# Side-chain swaps in a minibinder against a Bacillus recombinase family protein

The starting design is a helical minibinder of 71 residues, modelled against a recombinase family protein from Bacillus. The target sequence may represent a single domain of that protein.

Target: MELKDKIKRVAIYLRKSRNNEGEETEETLAKHRKRLLDIAEKNNWESKLFQEVGSSMDENRPEYQKMIYEIKENLFDAVLSVNLARVTRDDAETPKFMSLLRQEDVLFITNSERIYDLEIQEDWQALKFTGFVK

Starting design: MLSAAARARNAEAFRELLRGLRRLGRRNDEAYRLYERAREYRRRYGEDPYAREFIRGLERLLRRYARLAAQ

This is the structural model for those sequences.
Amino acid sequence: MELKDKIKRVAIYLRKSRNNEGEETEETLAKHRKRLLDIAEKNNWESKLFQEVGSSMDENRPEYQKMIYEIKENLFDAVLSVNLARVTRDDAETPKFMSLLRQEDVLFITNSERIYDLEIQEDWQALKFTGFVK
Amino acid sequence: MLSAAARARNAEAFRELLRGLRRLGRRNDEAYRLYERAREYRRRYGEDPYAREFIRGLERLLRRYARLAAQ
């Protein structure tokens, strides 16, 4: 049985990101949303969408807070997102989030379908690197 | 009916059992199938009116987990 076959339920986290050229458009967000939902459907994963509404400048992030609570309740086998940079705000939050996933034994999956198991040091470093270059 | 504190402690113990089974199940298909059954058991019996069933199920699952972990 492959690792992807041992995933039943994923939390999909989605928000607009901000870069040097400005905030992502609603069209780009919809394309990311479709891609992530298609990945879950292809793999027969039950999914719950945690999509932030409004500007990427909104620091409240109520959907992130809900997702964190449900992760701690052991309701998900994995988090699925475009990349780590869309889940965490900054370099201070990133290690806390990654430590939570490791502690709760929750996988992290990107839109490339790469699966990261954070108990494996190589996966930890690889995921951290993706947040750094993206 | 169990007190709120006793229910919270039992729920935490079951969460830790599920985490252990999921970790073991990464490398052991029998442990993974036990993890799936444990999740369904918690979904079915993990709320207040079935607290005695929850405790019995937790005890059985812990024994099976211990046997798989010892392999």

The binder lays helices 2 and 3 across a highly charged surface made mostly of loops. Helix 2 presents R15, R19, R22, R23 and R26 to an acidic patch comprising target E73, D77, E104, D105 and D117. On helix 3, D29, Y32 and E36 meet the target's N-terminal segment at M1, K6 and K8, while binder Y35, R39 and R42 reach the target stretch from E73 to D77.

All structures and binding effects described here are model predictions, and experiments might show something different. Each design makes one swap in the parent, meaning the best design so far, and is compared with it.

## 1. R39Y

Binder R39, on helix 3, forms a salt bridge with target D77 and a hydrogen bond to the backbone of target L75. With tyrosine here, predicted affinity rises, and this design becomes the parent.

The ring rests against target K8 and R9 and hydrogen-bonds to target E46. Binder E40 and R43 gain salt bridges to target K8 and E46, respectively, although binder R22 loses its bridge to D105. A neutral aromatic residue probably suits the basic neighbours better than another positive charge does.

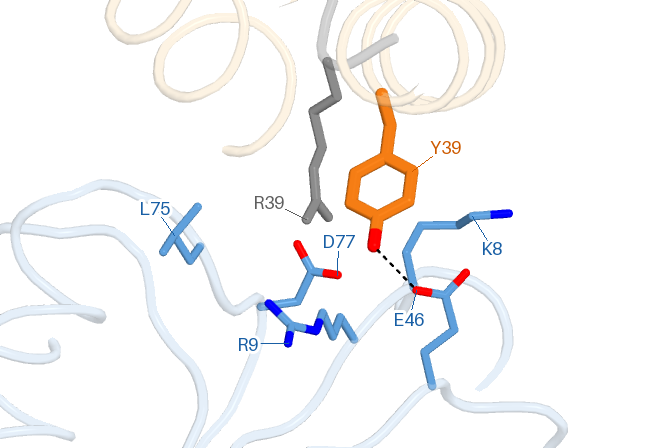
R39Y beside target K8, R9, E46, L75 and D77, with the old side chain in gray, the new one in orange and target residues in blue. Each close-up shows one of several predicted models, with close polar atoms joined by dashes; the text follows the consensus of the predictions, so the two can differ.

## 2. L18R

Binder L18, on helix 2, only grazes target N74. The arginine design scores far below the parent. It has no reliable placement on the target, so its contacts cannot be read. Leucine may support the binder's own packing, and another charge could strain a helix already crowded with arginines.

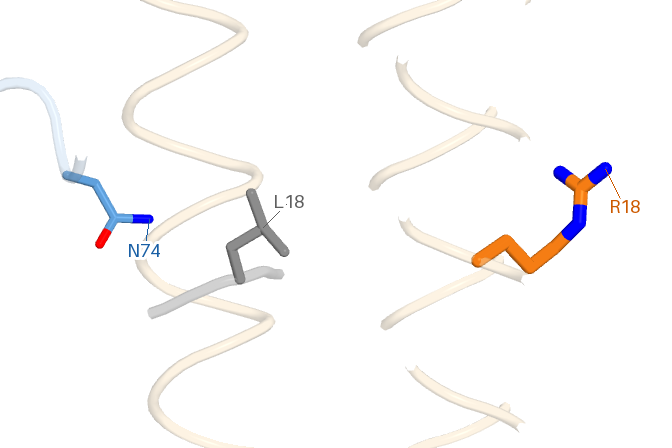
L18R superimposed on the parent's pose, with target N74.

## 3. R27M

On helix 2, binder R27 makes only glancing contact with target K6. Predicted affinity falls sharply with methionine, and the binding geometry becomes uncertain. The arginine's slight contact does not explain so large a loss.

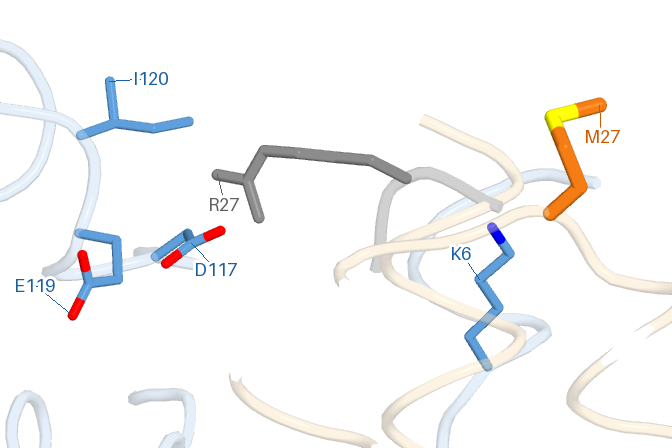
R27M overlaid on the parent's pose, with target K6, D117, E119 and I120.

## 4. R15Y

Binder R15, on helix 2, lies against target E73 and hydrogen-bonds through its backbone to target N74. Tyrosine is predicted to destabilize the complex. The backbone bond survives, but the E73 contact disappears, suggesting that a flexible, positive side chain fits this glutamate better than a neutral ring.

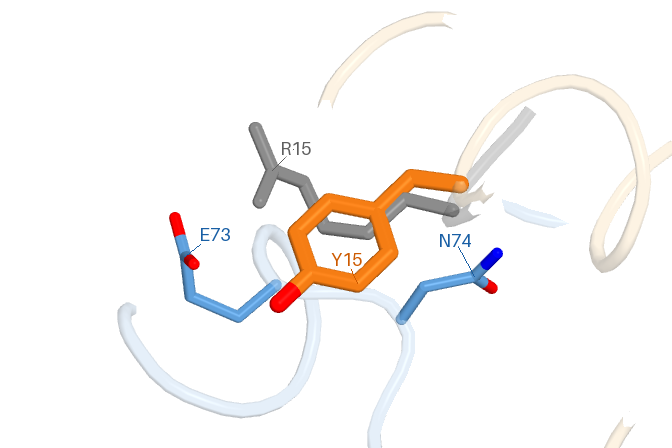
R15Y with target E73 and N74.

## 5. Y32L

The ring of binder Y32, on helix 3, sits against target M1 and K6. Swapping it for leucine causes a large fall in predicted affinity. No dependable arrangement of the complex emerges. The long methionine and lysine side chains may need a broad, flat partner that the smaller, branched leucine cannot provide.

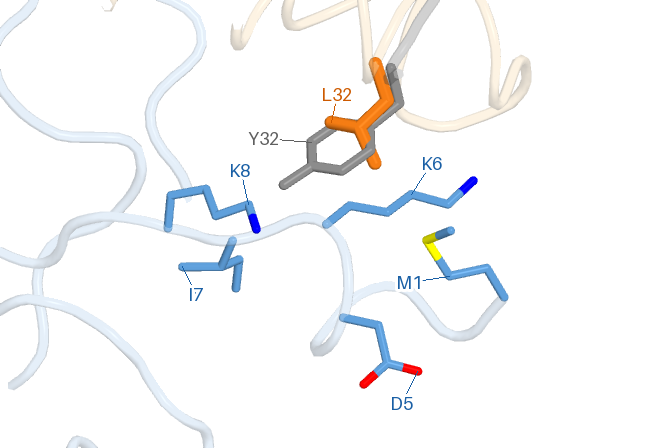
Y32L with target M1, D5, K6, I7 and K8.

## 6. E36W

In the parent, binder E36 on helix 3 just brushes target K8. The tryptophan design scores below the parent. W36 does settle against K8, but binder Y39 loses its contacts with target K8 and E46, and binder E40 loses its salt bridge to K8. The bulky ring appears to gain its contact at its neighbours' expense.

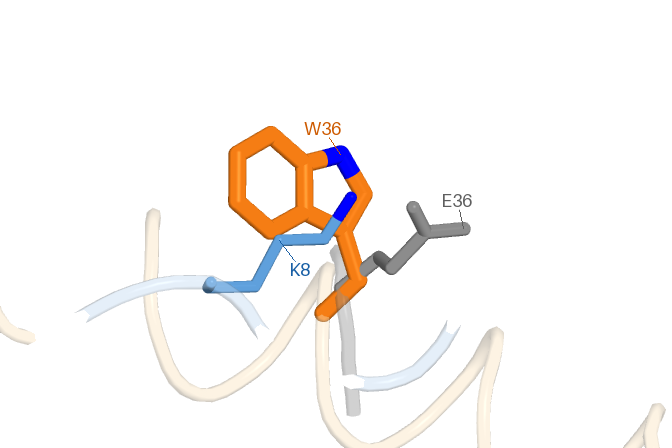
E36W with target K8.

## 7. R42M

Binder R42 reaches from helix 3 to hydrogen-bond with the backbone of target N74. Predicted affinity falls when methionine replaces it. M42 finds no lasting partner, and the bond from binder Y39 to target E46 also goes. The likely cause is that methionine's side chain, though long, cannot donate a hydrogen bond.

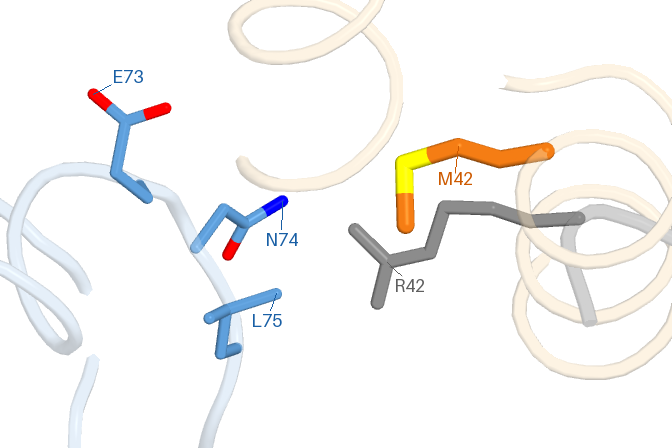
R42M with target E73, N74 and L75.

## 8. Y35K

Binder Y35, on helix 3, leans on target D77 and hydrogen-bonds to it. The lysine swap is predicted to destabilize the complex.

K35 forms a salt bridge with D77 but brings its positive charge close to target R9. Binder R22 also loses its own bridge to D77. Repulsion and competition for the aspartate may outweigh the gains, which include a bridge from binder R23 to target E119.

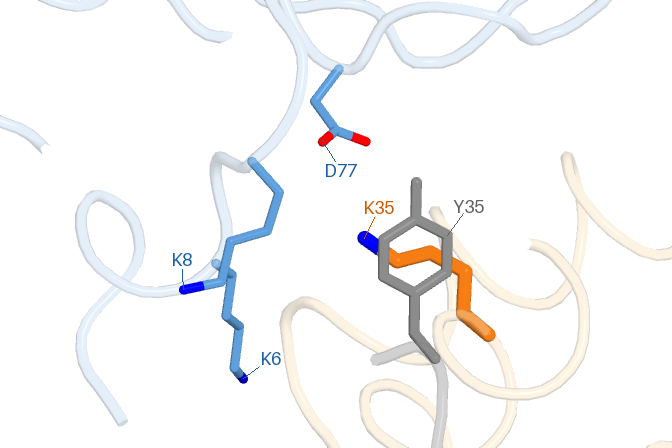
Y35K with target K6, K8 and D77.

## 9. D29I

Binder D29, on helix 3, pairs with the charge of target K6, touches target M1 and hydrogen-bonds to the M1 backbone. With isoleucine, the design scores far below the parent. Only the packing against M1 remains at this position. New salt bridges from binder R22 and R23 do not compensate, which suggests that the carboxylate's polar interactions matter greatly.

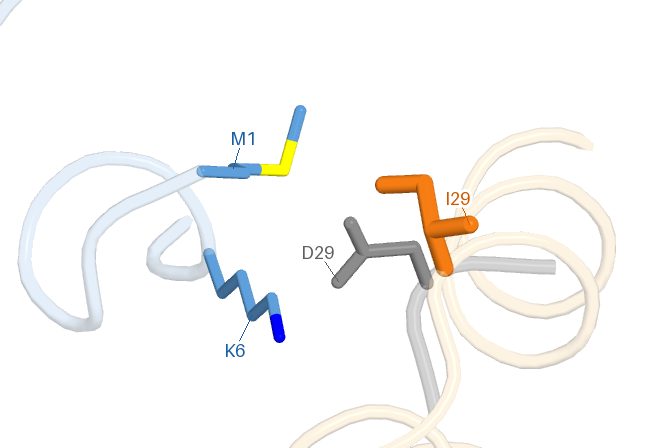
D29I with target M1 and K6.

## 10. R15W

Tryptophan replaces binder R15, which contacts target E73 and makes a backbone hydrogen bond to target N74. Predicted affinity falls.

The indole covers both residues, but the backbone bond is lost, as are contacts from binder Y39 to target K8 and E46 and from binder E40 to K8. As with tyrosine, aromatic surface seems a poor substitute for a positive charge beside E73.

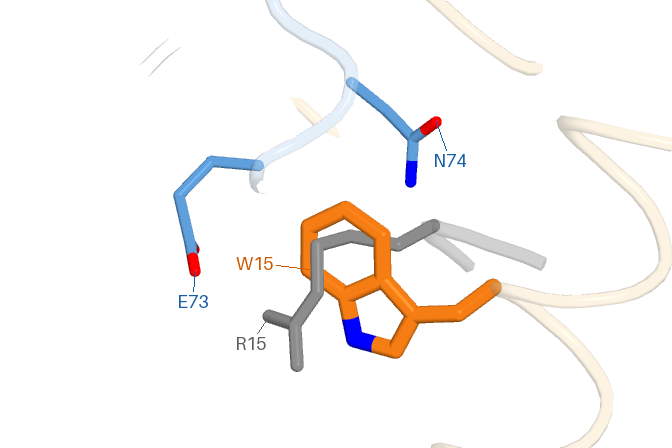
R15W with target E73 and N74.

## 11. R22L

From helix 2, binder R22 forms a salt bridge with target D77 and hydrogen-bonds to target N74 and the backbones of F76, E104 and D105. Leucine is predicted to destabilize the complex severely, and the binder can no longer be placed with confidence. A short hydrocarbon side chain can make none of these bonds, so the swap probably removes a central anchor.

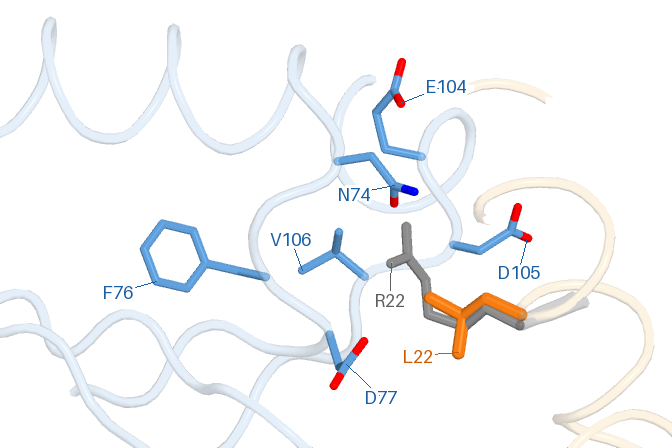
R22L with target N74, F76, D77, E104, D105 and V106.

## 12. R26W

Binder R26, on helix 2, touches target L107, hydrogen-bonds to the backbone of target D105 and uses its own backbone to bond with target K6. The tryptophan design scores below the parent.

W26 spreads across target L3, K6, I7, D77 and L107 and keeps the D105 bond, but lacks the bond to K6. Wider packing apparently fails to repay the loss of that bond and of a positive charge near the acidic patch.

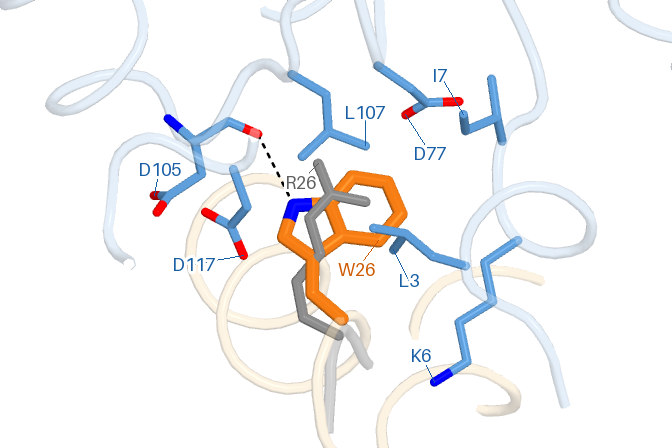
R26W with target L3, K6, I7, D77, D105, L107 and D117.

## 13. A51S

Binder A51 lies in a loop and has no persistent contact with the target. Serine is predicted to stabilize the complex, and the swap joins R39Y in the parent.

S51 does not engage the target either. Binder Y35 and Y39 gain hydrogen bonds to target R9, while Y39 gives up target K8 and E46 and binder E40 loses its bridge to K8. Serine may alter the loop and so shift helix 3, but the contacts do not establish a cause.

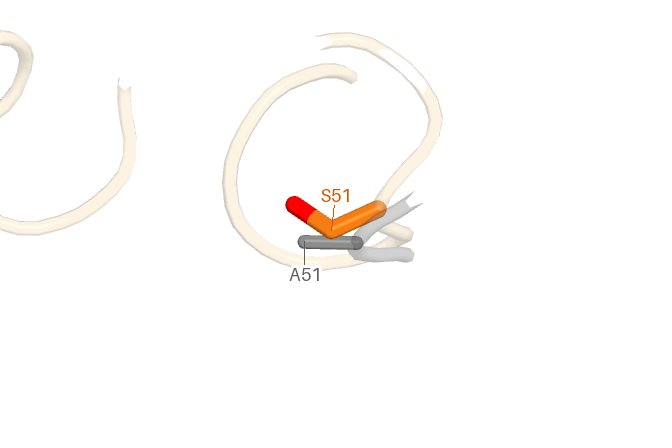
A51S, with the previous binder overlaid on the new pose and no target residue near enough to draw.

## 14. L18F

In the current parent, binder L18 rests against target N74. Predicted affinity falls with phenylalanine.

The ring only skims N74. Binder R23 loses its backbone bond to target D105, and binder D29 loses its hold on target M1, although binder Y39 recovers contacts with K8 and E46. Together with L18R, this suggests that the position accommodates larger side chains poorly.

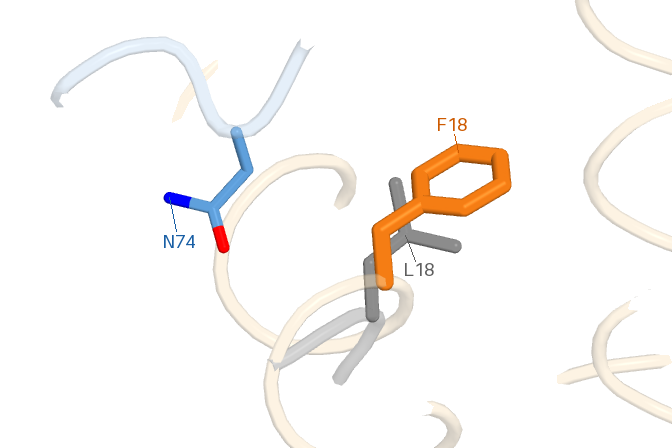
L18F with target N74.

## 15. L61Y

Binder L61 sits on helix 4, away from the interface. The tyrosine design scores above the parent and replaces it, carrying R39Y and A51S along.

Y61 also stays clear of the target. Binder E36 gains a salt bridge with target R9, while coming close to the like charge of target D77. The benefit is presumably indirect, perhaps through altered packing among the binder's helices.

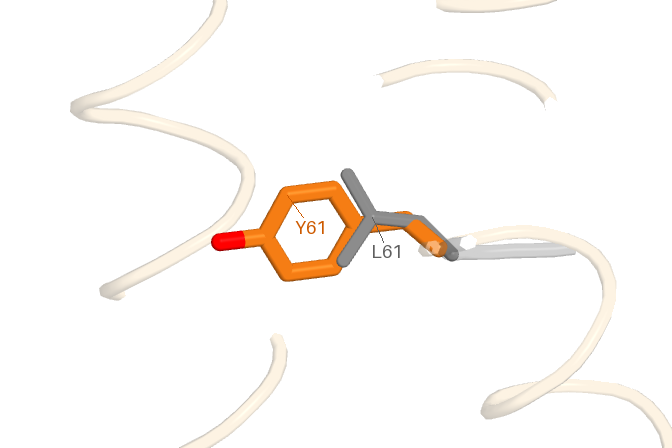
L61Y, with no target residue close enough to show.

## 16. A66Q

Binder A66, also on helix 4, has no regular partner on the target. With glutamine, predicted affinity is essentially unchanged, and the parent is retained. Q66 makes no sustained target contact either, consistent with a position that has little influence on the interface.

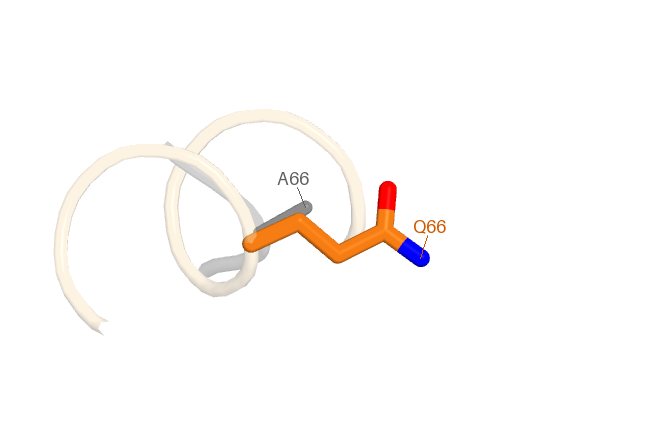
A66Q, with no target residue within drawing range.

## 17. Y35M

Binder Y35 now hydrogen-bonds to both R9 and D77 of the target. Methionine is predicted to destabilize the complex.

M35 makes only faint contact with either. Binder R15 and R22 lose hydrogen bonds to target N74, and R22 also loses its bond to the target E104 backbone. Tyrosine's neutral hydroxyl can both donate and accept, which probably suits a site between opposite charges better than methionine or lysine does.

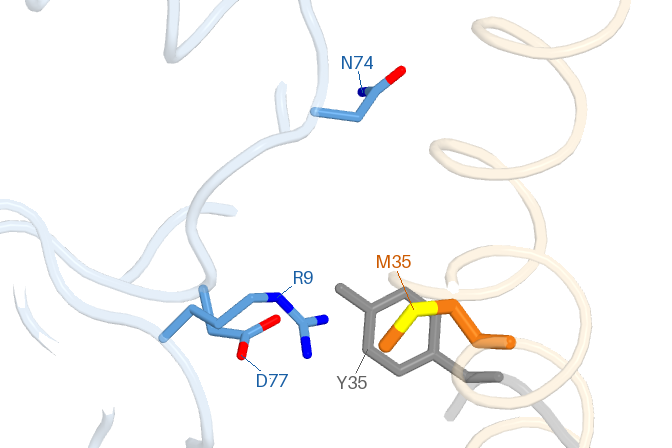
Y35M with target R9, N74 and D77.

## 18. R19Y

Binder R19, on helix 2, lies along target E104 and forms a salt bridge with it. The tyrosine design scores far below the parent.

Y19 still touches E104 and adds a hydrogen bond to the backbone of target Q103, but the charge pair is gone. So are the bridges from binder R15 to target E73 and from binder R22 to target D105. R19 may therefore help align helix 2 on the acidic patch.

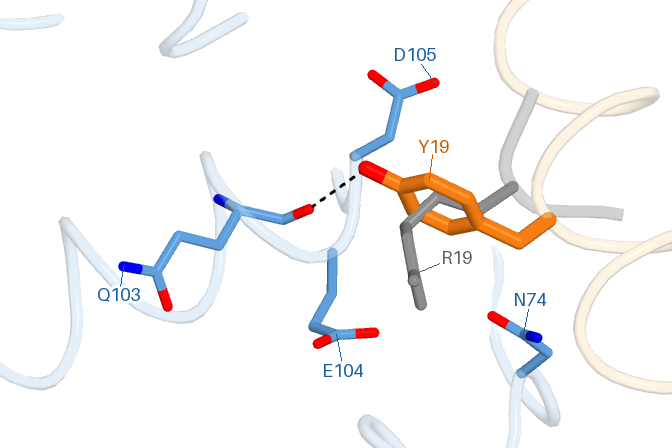
R19Y with target N74, Q103, E104 and D105.

## 19. D29H

Histidine replaces binder D29, which contacts target M1, bonds to its backbone and forms a salt bridge with target K6. Predicted affinity falls steeply.

H29 keeps only the packing against M1, and binder R22 loses its bridges to target D77 and D105. Polar histidine and nonpolar isoleucine forfeit the same local interactions, pointing to a need for a small, negatively charged side chain.

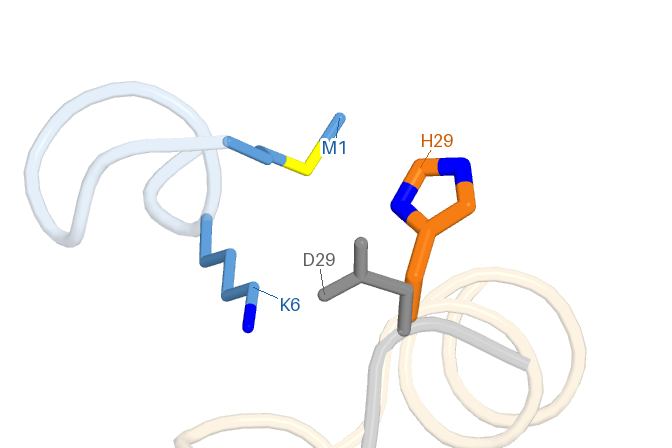
D29H with target M1 and K6.

## The final design

The best design is design 15, which combines R39Y, A51S and L61Y. It scores far above the starting design, and its interface is predicted with confidence.

Final sequence: MLSAAARARNAEAFRELLRGLRRLGRRNDEAYRLYERAYEYRRRYGEDPYSREFIRGLERYLRRYARLAAQ

Of the changed residues, only Y39 contacts the target. In the final complex it lies against target R9 and hydrogen-bonds to both R9 and the backbone of target L75.

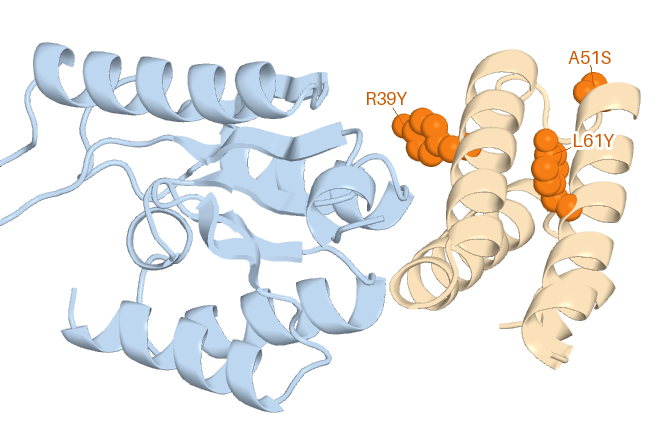
The final complex, with the target in pale blue, the binder in pale orange and the side chains changed by R39Y, A51S and L61Y as orange spheres.

## What the target wants from a binder

The predictions favor arginines on helix 2, facing the target's acidic patch. Binder R22 links target D77 and D105 with nearby backbone groups, and binder R19 pairs with target E104. Replacing either is especially costly. Binder R15 and R26 also do better than the aromatic residues tried in their place.

On helix 3, the favored chemistry is mixed: aspartate at 29 and a broad ring at 32 for target M1 and K6, tyrosines at 35 and 39 for the region around target R9 and D77, and a long hydrogen-bond donor at 42 for the target backbone at E73 and N74. Away from the interface, serine at 51 and tyrosine at 61 are favored, probably for indirect reasons.

The predictions argue against trading charge pairs or hydrogen bonds for hydrophobic bulk, placing a positive charge beside target R9, or putting a large ring at binder position 36. They also favor keeping binder L18 and R27, where light contact with the target does not mean that the residue is free to change.